Biochemist: Our target is an ester cyclase from Actinomycetota, and the binder is an 86-residue minibinder. Which surface does it cover? Here are the two chains.
Target: MSEDNKRLVRRALEEMYGQGDVALADEVVHADFVDHEPGHPSGPTGAESVKQTVQRLRSSFGDLRFDVQDEIAEGDKVVQRVIMSGRHTGPLMGSEPTGREFAVRHVYIWRIAEGKIVEHWGIRDDLGHLHQLGLLGASG
Starting binder: GKSRMEIYLDVVEEGEPPQRVLQAFLYLLEDLRLEAKKKKGTKEYEELMKQINKVFDIIEENKEKYSAHPEWKLLKKLMDKIKKEQ

Computed backbone of the complex, before any changes:
């Protein structure tokens, strides 16, 4: 059970988010899915919420990759310590692509119900990300 | 369902971290900007510009809460970009 949950979220993170396999969302995301810490405000719930997040990430970043550093499972939750990396190849929040590479540390917490991902919490180094891209001091 | 504007503006509610609020404004304005550019010369353009101006007003109403945070500069840059593109 804990090992099955780890495999599920690892597959979701690497294949769905990292490689852009949005169809996987229909298989692994619960209909009641809620992201408590979305990277952008989301209108849809469930699988559509995840698909929108994946599409936005991939529209801004090329070579997007999620490297799991640690993974801890207990009960219905999995915690991942992650490095998210990539290159700024598309528009992001009104800024033109900078071409800069980035690598930022994130922590994700997932809840699993009925063999599917049903909740997400995330701690993201969003400020460090913008700093690495050079977006915070450009017009200073 | 809530409209896109309503969803984004709910993030301004009490308790949300400033970085998340500022990023919500940034995503909303960029989405509206790109849509408006596609609709130039149409009735839809006029409606999108009304929404953009409403978002500008809300941002200014919240200036004292958020202007000290680094993302504020990025937000002002986007607002200026939209004004130039009008």
């Amino acid at each position: 059970m804990s090992e099955d949950n780890k495999r599920l979220v690892r597959r979701a993170l690497e294949e769905m988010y990292g490689q852009g396999d949005v169809a996987l969302a229909d298989e692994v995301v619960h209909a009641d899915f809620v992201d408590h810490e979305p990277g952008h405000p989301s209108g849809p719930t469930g699988a559509e919420s995840v698909k929108q997040t994946v599409q936005r990430l991939r529209s801004s970043f090329g070579d997007l990759r999620f490297d799991v550093q640690d993974e801890i499972a207990e009960g219905d939750k999995v915690v991942q310590r992650v490095i998210m990396s990539g290159r700024h190849t598309g528009p992001l929040m009104g800024s033109e692509p900078t071409g800069r590479e980035f690598a930022v540390r994130h922590v994700y917490i997932w809840r699993i119900a009925e063999g599917k991902i049903v909740e997400h919490w995330g701690i993201r180094d969003d400020l460090g990300h913008l700093h690495q891209l050079g977006l915070l001091g450009a017009s200073g | 369902g809530k409209s896109r504007m309503e969803i984004y503006l709910d993030v301004v509610e009490e308790g949300e971290p400033p970085q998340r609020v500022l990023q919500a404004f940034l995503y909303l304005l960029e989405d509206l900007r790109l849509e408006a550019k596609k609709k130039k010369g149409t009735k839809e353009y006029e409606e999108l510009m009304k929404q953009i101006n409403k978002v500008f007003d809300i941002i200014e109403e919240n200036k004292e809460k958020y202007s000290a945070h680094p993302e504020w500069k990025l937000l002002k840059k986007l607002m200026d970009k939209i004004k130039k593109e009008q």

Structural biologist: It covers a loop rich in prolines, from Asp35 to Gly43 on the target, a second loop around Met93 and Gly94, and a greasy patch formed by Leu127, Leu130 and Leu136. Charged residues, Arg56 and Asp126 among them, sit between. Binder helix 1 lies on Pro41, helix 2 crosses the middle, and helix 4 runs from the leucines to Gly94. Keep in mind that structures and rankings alike are computed estimates of interface quality; no experiment stands behind them.

Biochemist: The starting design is our first reference. Is it improved by Y27F/E71R, on helices 2 and 4?

Structural biologist: It appears not; predicted binding worsens. In the reference, Tyr27 packs on the target's His40 and Met93, while Glu71 only grazes Leu127, Leu130 and Leu136. The mutant's interface isn't modelled reliably enough to read new contacts. Arginine may suit those leucines poorly, being charged, but the two edits can't be separated. The reference stays.

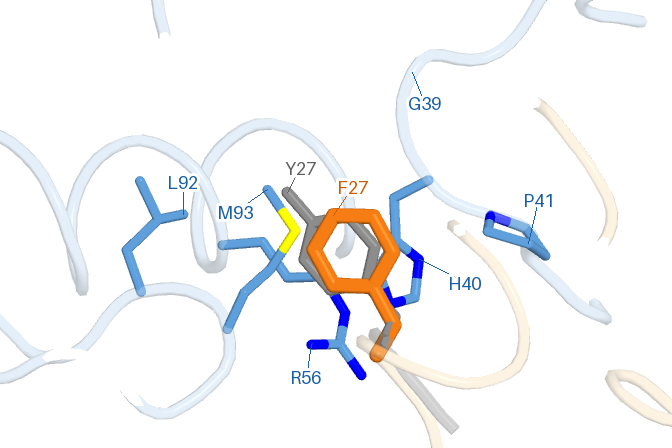
Y27F with the old side chain in gray, the new one in orange and target residues, including His40, Arg56 and Met93, in blue. In every panel, a dashed line is a polar contact in that particular model; the text goes by what most predictions agree on, which may be fewer bonds.

Biochemist: Does Y27T/K77W impair binding? Residue 77 is on helix 4.

Structural biologist: Yes, predicted binding is badly impaired. Tyr27 has the same contacts with His40 and Met93 as before, and Lys77 has no steady contact with the target. The model gives no dependable position for either new side chain. Threonine is small and has no ring to cover Met93, which probably hurts, though the tryptophan may contribute. The reference is unchanged.

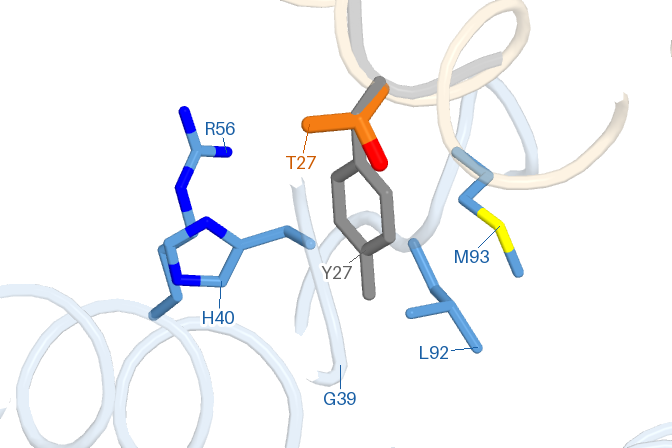
Y27T laid onto the earlier design's pose, with target residues His40, Arg56 and Met93.

Biochemist: Would Y27A/K77Y tighten or loosen the grip on the target?

Structural biologist: Loosen it, and by a wide margin, according to the prediction. Tyr27 again starts on His40 and Met93, and Lys77 again starts without a steady partner. What replaces those contacts can't be read with confidence. Alanine leaves little side chain to pack there, a likely part of the loss. We keep the reference.

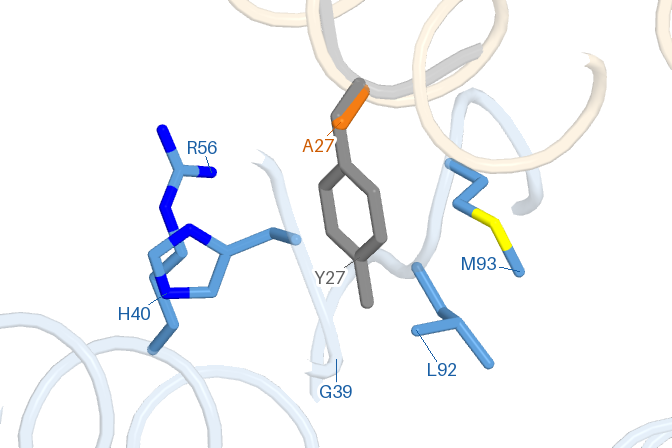
Y27A laid onto the earlier design's pose, with target residues His40, Arg56 and Met93.

Biochemist: Is the reference improved by V11L/A24N/L26G, one edit on helix 1 and two on helix 2?

Structural biologist: It appears not; predicted binding is far worse. Val11 and Ala24 both pack on the target's Pro41, and Leu26 packs on Met93. The mutant has no trustworthy modelled interface. Glycine at 26 removes a whole hydrophobic side chain, which could account for some of the damage, but three edits arrived together. The reference stands.

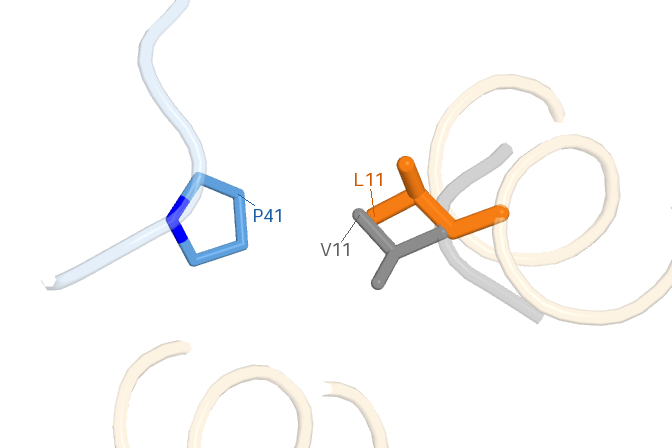
V11L laid onto the earlier design's pose, beside the target's Pro41.

Biochemist: Does Y27Q/P70S impair binding? Pro70 is at the helix 4 end of the interface.

Structural biologist: Yes, severely, by the prediction. Tyr27 loses its place on His40 and Met93, and Pro70 its packing on Leu127 and Leu136, with no reliable contacts modelled in return. Both edits put a polar side chain where a largely nonpolar one was packing, a plausible reason for the drop. Neither can be blamed alone, and the reference remains.

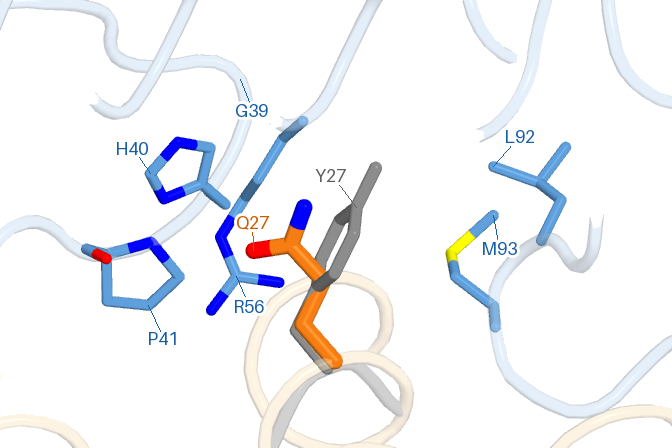
Y27Q laid onto the earlier design's pose, with target residues His40, Pro41 and Met93.

Biochemist: Would R20Q/A24F, both on helix 2, tighten or loosen the grip?

Structural biologist: Loosen it, with a large predicted loss. In the reference, Arg20 packs on the target's Pro38 and Ala24 on Pro41. The new arrangement is too uncertain to interpret. Phenylalanine is much bulkier than alanine and may not fit so close to the loop, while glutamine gives up arginine's charge; the pair doesn't tell us which matters more. The reference holds.

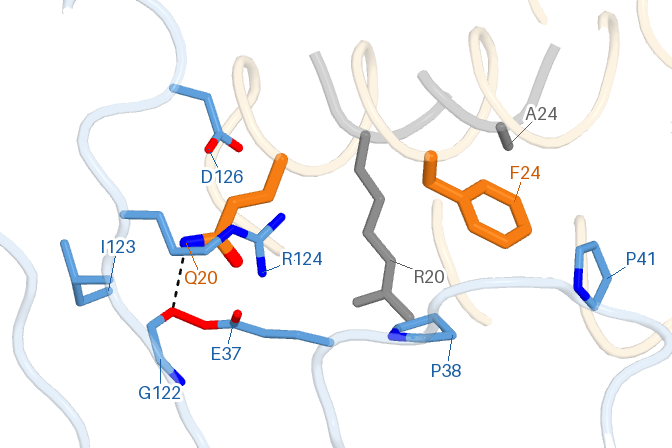
R20Q and A24F, with target residues Glu37, Pro38, Pro41 and Asp126.

Biochemist: Is the reference improved by Y8K/L26F, on helices 1 and 2?

Structural biologist: It appears not; predicted binding is far worse. Tyr8 packs on Pro41 and Leu26 on Met93, and neither replacement has a pose we can rely on. Lysine swaps an aromatic ring for a charged chain beside a proline, probably a poor trade. The phenylalanine is untested by itself. No change to the reference.

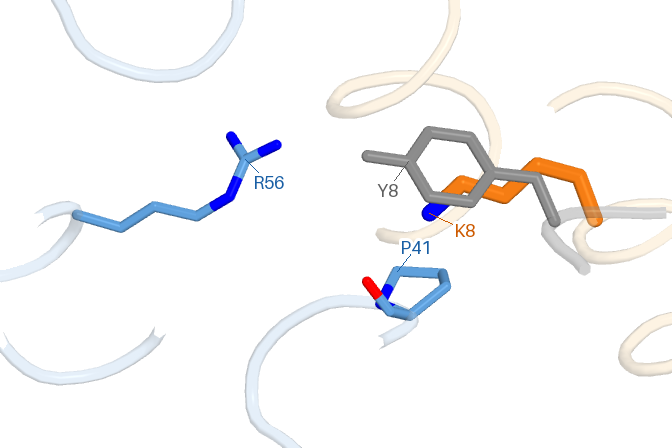
Y8K laid onto the earlier design's pose, with target residues Pro41 and Arg56.

Biochemist: Does Q23M/E71L impair binding, with one edit on helix 2 and the other on helix 4?

Structural biologist: No, it improves predicted binding. Gln23 packs on the target's Asp126; Met23 keeps that contact and adds Met93 and Leu130. Glu71 only brushed the leucines, whereas Leu71 packs firmly on Leu127. Nonpolar side chains on a greasy patch are a sensible match, though the edits share the credit. The gain comes despite Tyr8 losing Pro41 and Tyr27 losing His40. This mutant is the new reference.

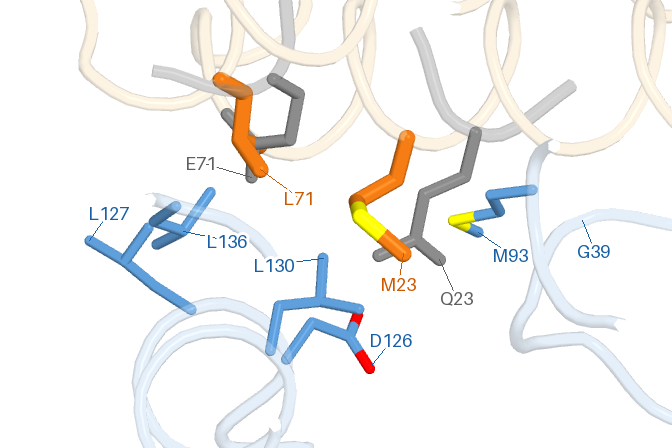
Q23M and E71L, with target residues Met93, Asp126, Leu127 and Leu130.

Biochemist: Would A24G/L78F tighten or loosen the grip? These are on helices 2 and 4.

Structural biologist: Tighten it, the prediction says. Leu78 packs on Met93, and Phe78 covers both Met93 and Gly94. Ala24 has no steady contact in this reference, and Gly24 makes only slight ones with Gly39 and His40. The larger, aromatic side chain at 78 offers more surface, a likely help, but the glycine came with it. Tyr8 also regains Pro41. We carry both edits forward.

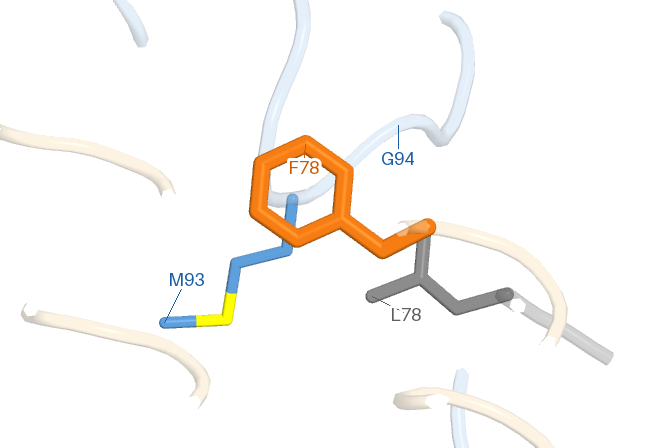
L78F, with target residues Met93 and Gly94.

Biochemist: Is the reference improved by R4K/Y27E/L71E, spread over helices 1, 2 and 4?

Structural biologist: It appears not; predicted binding is far worse. Lys4 keeps its backbone hydrogen bond to Ser42. Tyr27 now packs on Gly39, Arg56 and Met93 and hydrogen-bonds to Asp126; Glu27 gains a salt bridge with Arg124 but loses Met93. Glu71 scarcely meets Leu127, where Leu71 packed. The new salt bridge probably doesn't repay the lost nonpolar contact, whichever edit costs more. The reference stays.

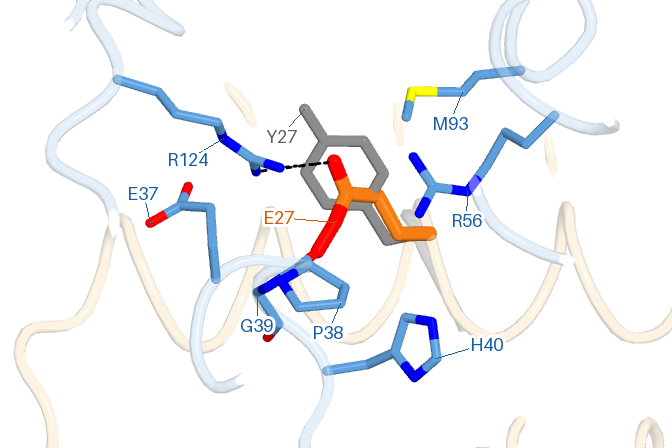
Y27E, with target residues Gly39, Arg56, Met93 and Arg124.

Biochemist: Does I7F/R20K/Y27F impair binding? Residue 7 is on helix 1, the other two on helix 2.

Structural biologist: No; predicted binding is left about where it was. Phe7 packs on Pro41 as Ile7 did, and Lys20 keeps Arg20's salt bridge with the target's Glu37. Phe27 still packs on Arg56 and Met93, though it loses Gly39 and the hydrogen bond to Asp126. Here the ring seems to matter more than the hydroxyl. With no gain, the reference is retained.

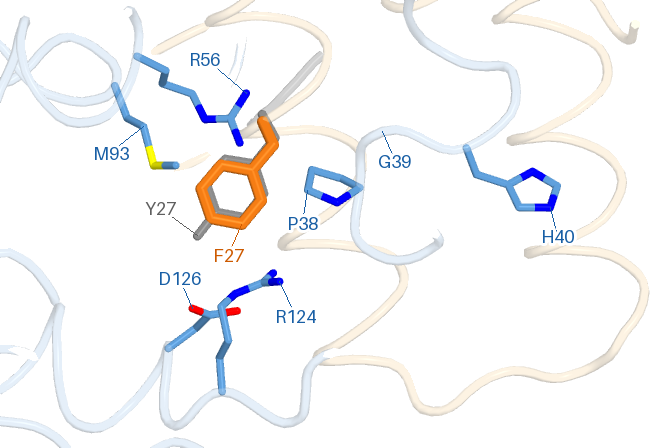
Y27F in the later design, with target residues Gly39, Arg56, Met93 and Asp126.

Biochemist: Would M23R/F78L, on helices 2 and 4, tighten or loosen the grip?

Structural biologist: Loosen it, by the prediction. Arg23 forms salt bridges with Glu37 and Asp126, but it sits near the like-charged Arg124 and drops Met23's packing on Leu130. Leu78 keeps Met93 and loses Gly94. Repulsion from Arg124 and the lost nonpolar contact may outweigh the new salt bridges, with the smaller side chain at 78 perhaps adding to the cost. The reference is unchanged.

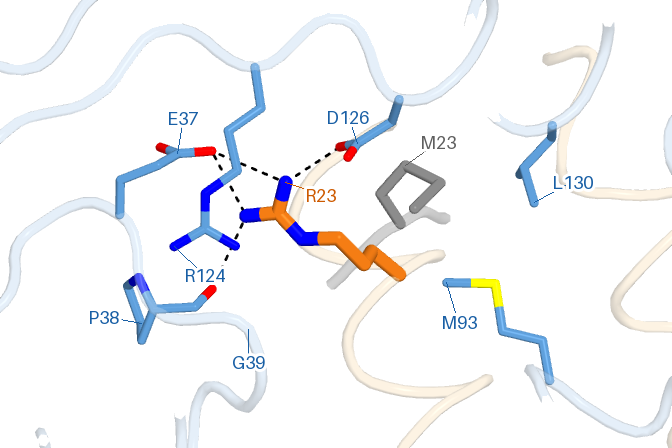
M23R, with target residues Glu37, Arg124, Asp126 and Leu130.

Biochemist: Is the reference improved by V11K/G24I/E35D, the first on helix 1 and the others on helix 2?

Structural biologist: It appears so, in the prediction. Val11 has no steady contact in this reference; Lys11 packs on the target's Glu37 and hydrogen-bonds to the backbone of its Asp35 and Glu37. Gly24 barely reached the loop, while Ile24 packs on Pro38. Binder residue 35 touches nothing steadily before or after. A positive chain suits this acidic stretch, and isoleucine suits a proline, so both may help. All three edits enter the reference.

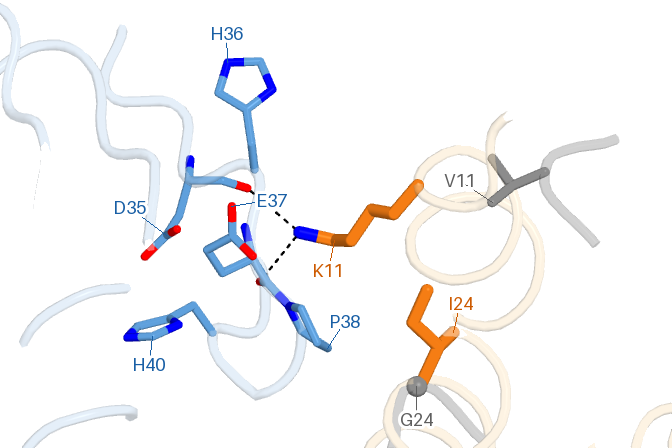
V11K and G24I, with the old binder laid onto the new pose and target residues Asp35, Glu37 and Pro38.

Biochemist: Does Y27L/L74W/F78Q impair binding, with one edit on helix 2 and two on helix 4?

Structural biologist: Yes, predicted binding is badly impaired. Tyr27 packs on Pro38, Gly39 and Met93; Leu27 reaches only Pro41. Trp74 keeps Leu130 and adds Met93 and Leu135, yet Gln78 hardly meets Met93 and Gly94, which Phe78 covered. Losing two aromatic rings probably costs more than the tryptophan returns, though the edits aren't separated. The reference stands.

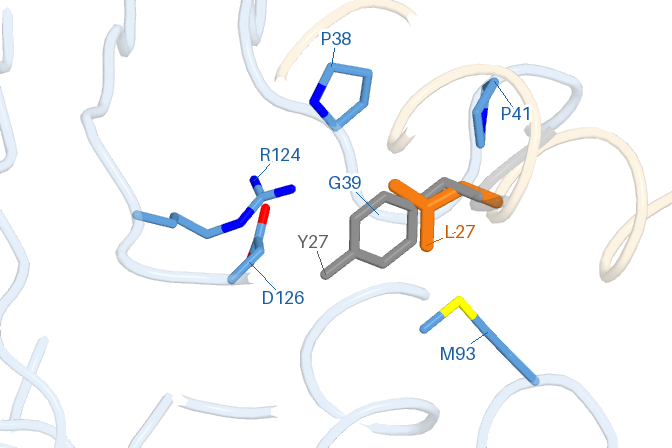
Y27L, with target residues Pro38, Gly39, Pro41 and Met93.

Biochemist: Would D31E/L71G, on helices 2 and 4, tighten or loosen the grip?

Structural biologist: Loosen it, and the predicted loss is large. Glu31 keeps Asp31's salt bridge with Arg56 and also packs on Pro41. Gly71, however, only skims Leu136, where Leu71 packed on Leu127. The whole pose shifts, and Lys11 loses its hydrogen bond to the backbone of the target's Glu37. Glycine has no side chain to cover the leucines, a likely factor, but the longer acid isn't cleared. We keep the reference.

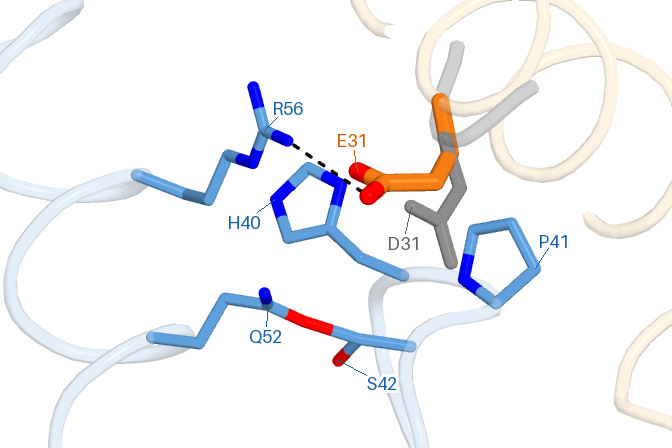
D31E, with target residues Pro41, Gln52 and Arg56.

Biochemist: Is the reference improved by V12I/R33S? Residue 12 is in a loop and residue 33 on helix 2.

Structural biologist: It appears so; predicted binding gets better. The direct contacts don't explain why. Neither Val12 nor Ile12 touches the target steadily, and Arg33 merely grazed Gly94, a contact Ser33 gives up. Tyr8 does pack on Pro41 again, but we can't say that this drives the gain. Both edits are carried forward.

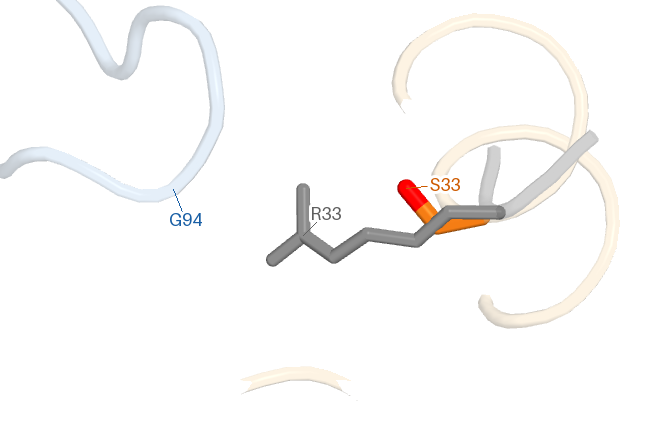
R33S, with the target's Gly94.

Biochemist: So that mutant is the best of the whole series. What is its sequence?
Final binder: GKSRMEIYLDKIEEGEPPQRVLMIFLYLLEDLSLDAKKKKGTKEYEELMKQINKVFDIIEENKEKYSAHPLWKLLKKFMDKIKKEQ

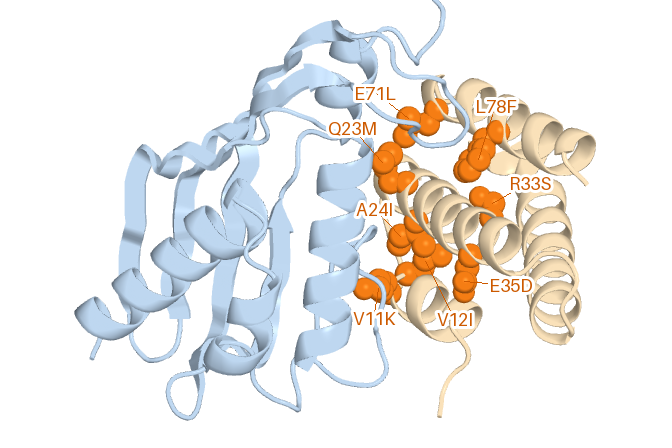
The whole final complex, target in pale blue and binder in pale orange, with side chains that differ from the start as orange spheres.

Structural biologist: It ranks far better than the starting design, and its predicted interface is modelled with confidence.

Biochemist: What, then, does this target want from a binder?

Structural biologist: The predictions favor an aromatic ring at 27, against Pro38, Gly39 and Met93. Threonine, alanine, glutamine, glutamate and leucine all came with large losses, always alongside other edits. Phenylalanine held level once, so the hydroxyl looks dispensable in the later design.

On the leucine patch, they favor nonpolar side chains: leucine at 71 and methionine at 23. Arginine, glutamate and glycine at 71 all sat in losing mutants, as did arginine at 23. At 78, phenylalanine over Met93 and Gly94 looks better than leucine or glutamine.

Around the proline-rich loop, lysine at 11 and isoleucine at 24 look favorable, although they arrived together. Position 20 seems to want a positive charge near Glu37, from arginine or lysine. Tyr8 on Pro41, Leu26 on Met93 and Asp31 paired with Arg56 are best kept, since the mutants that changed them fared badly, though none of those edits was tested alone.

The things to avoid are charge or missing bulk against the leucines, and small or polar replacements at 27. A new salt bridge shouldn't be expected to make up for lost nonpolar packing.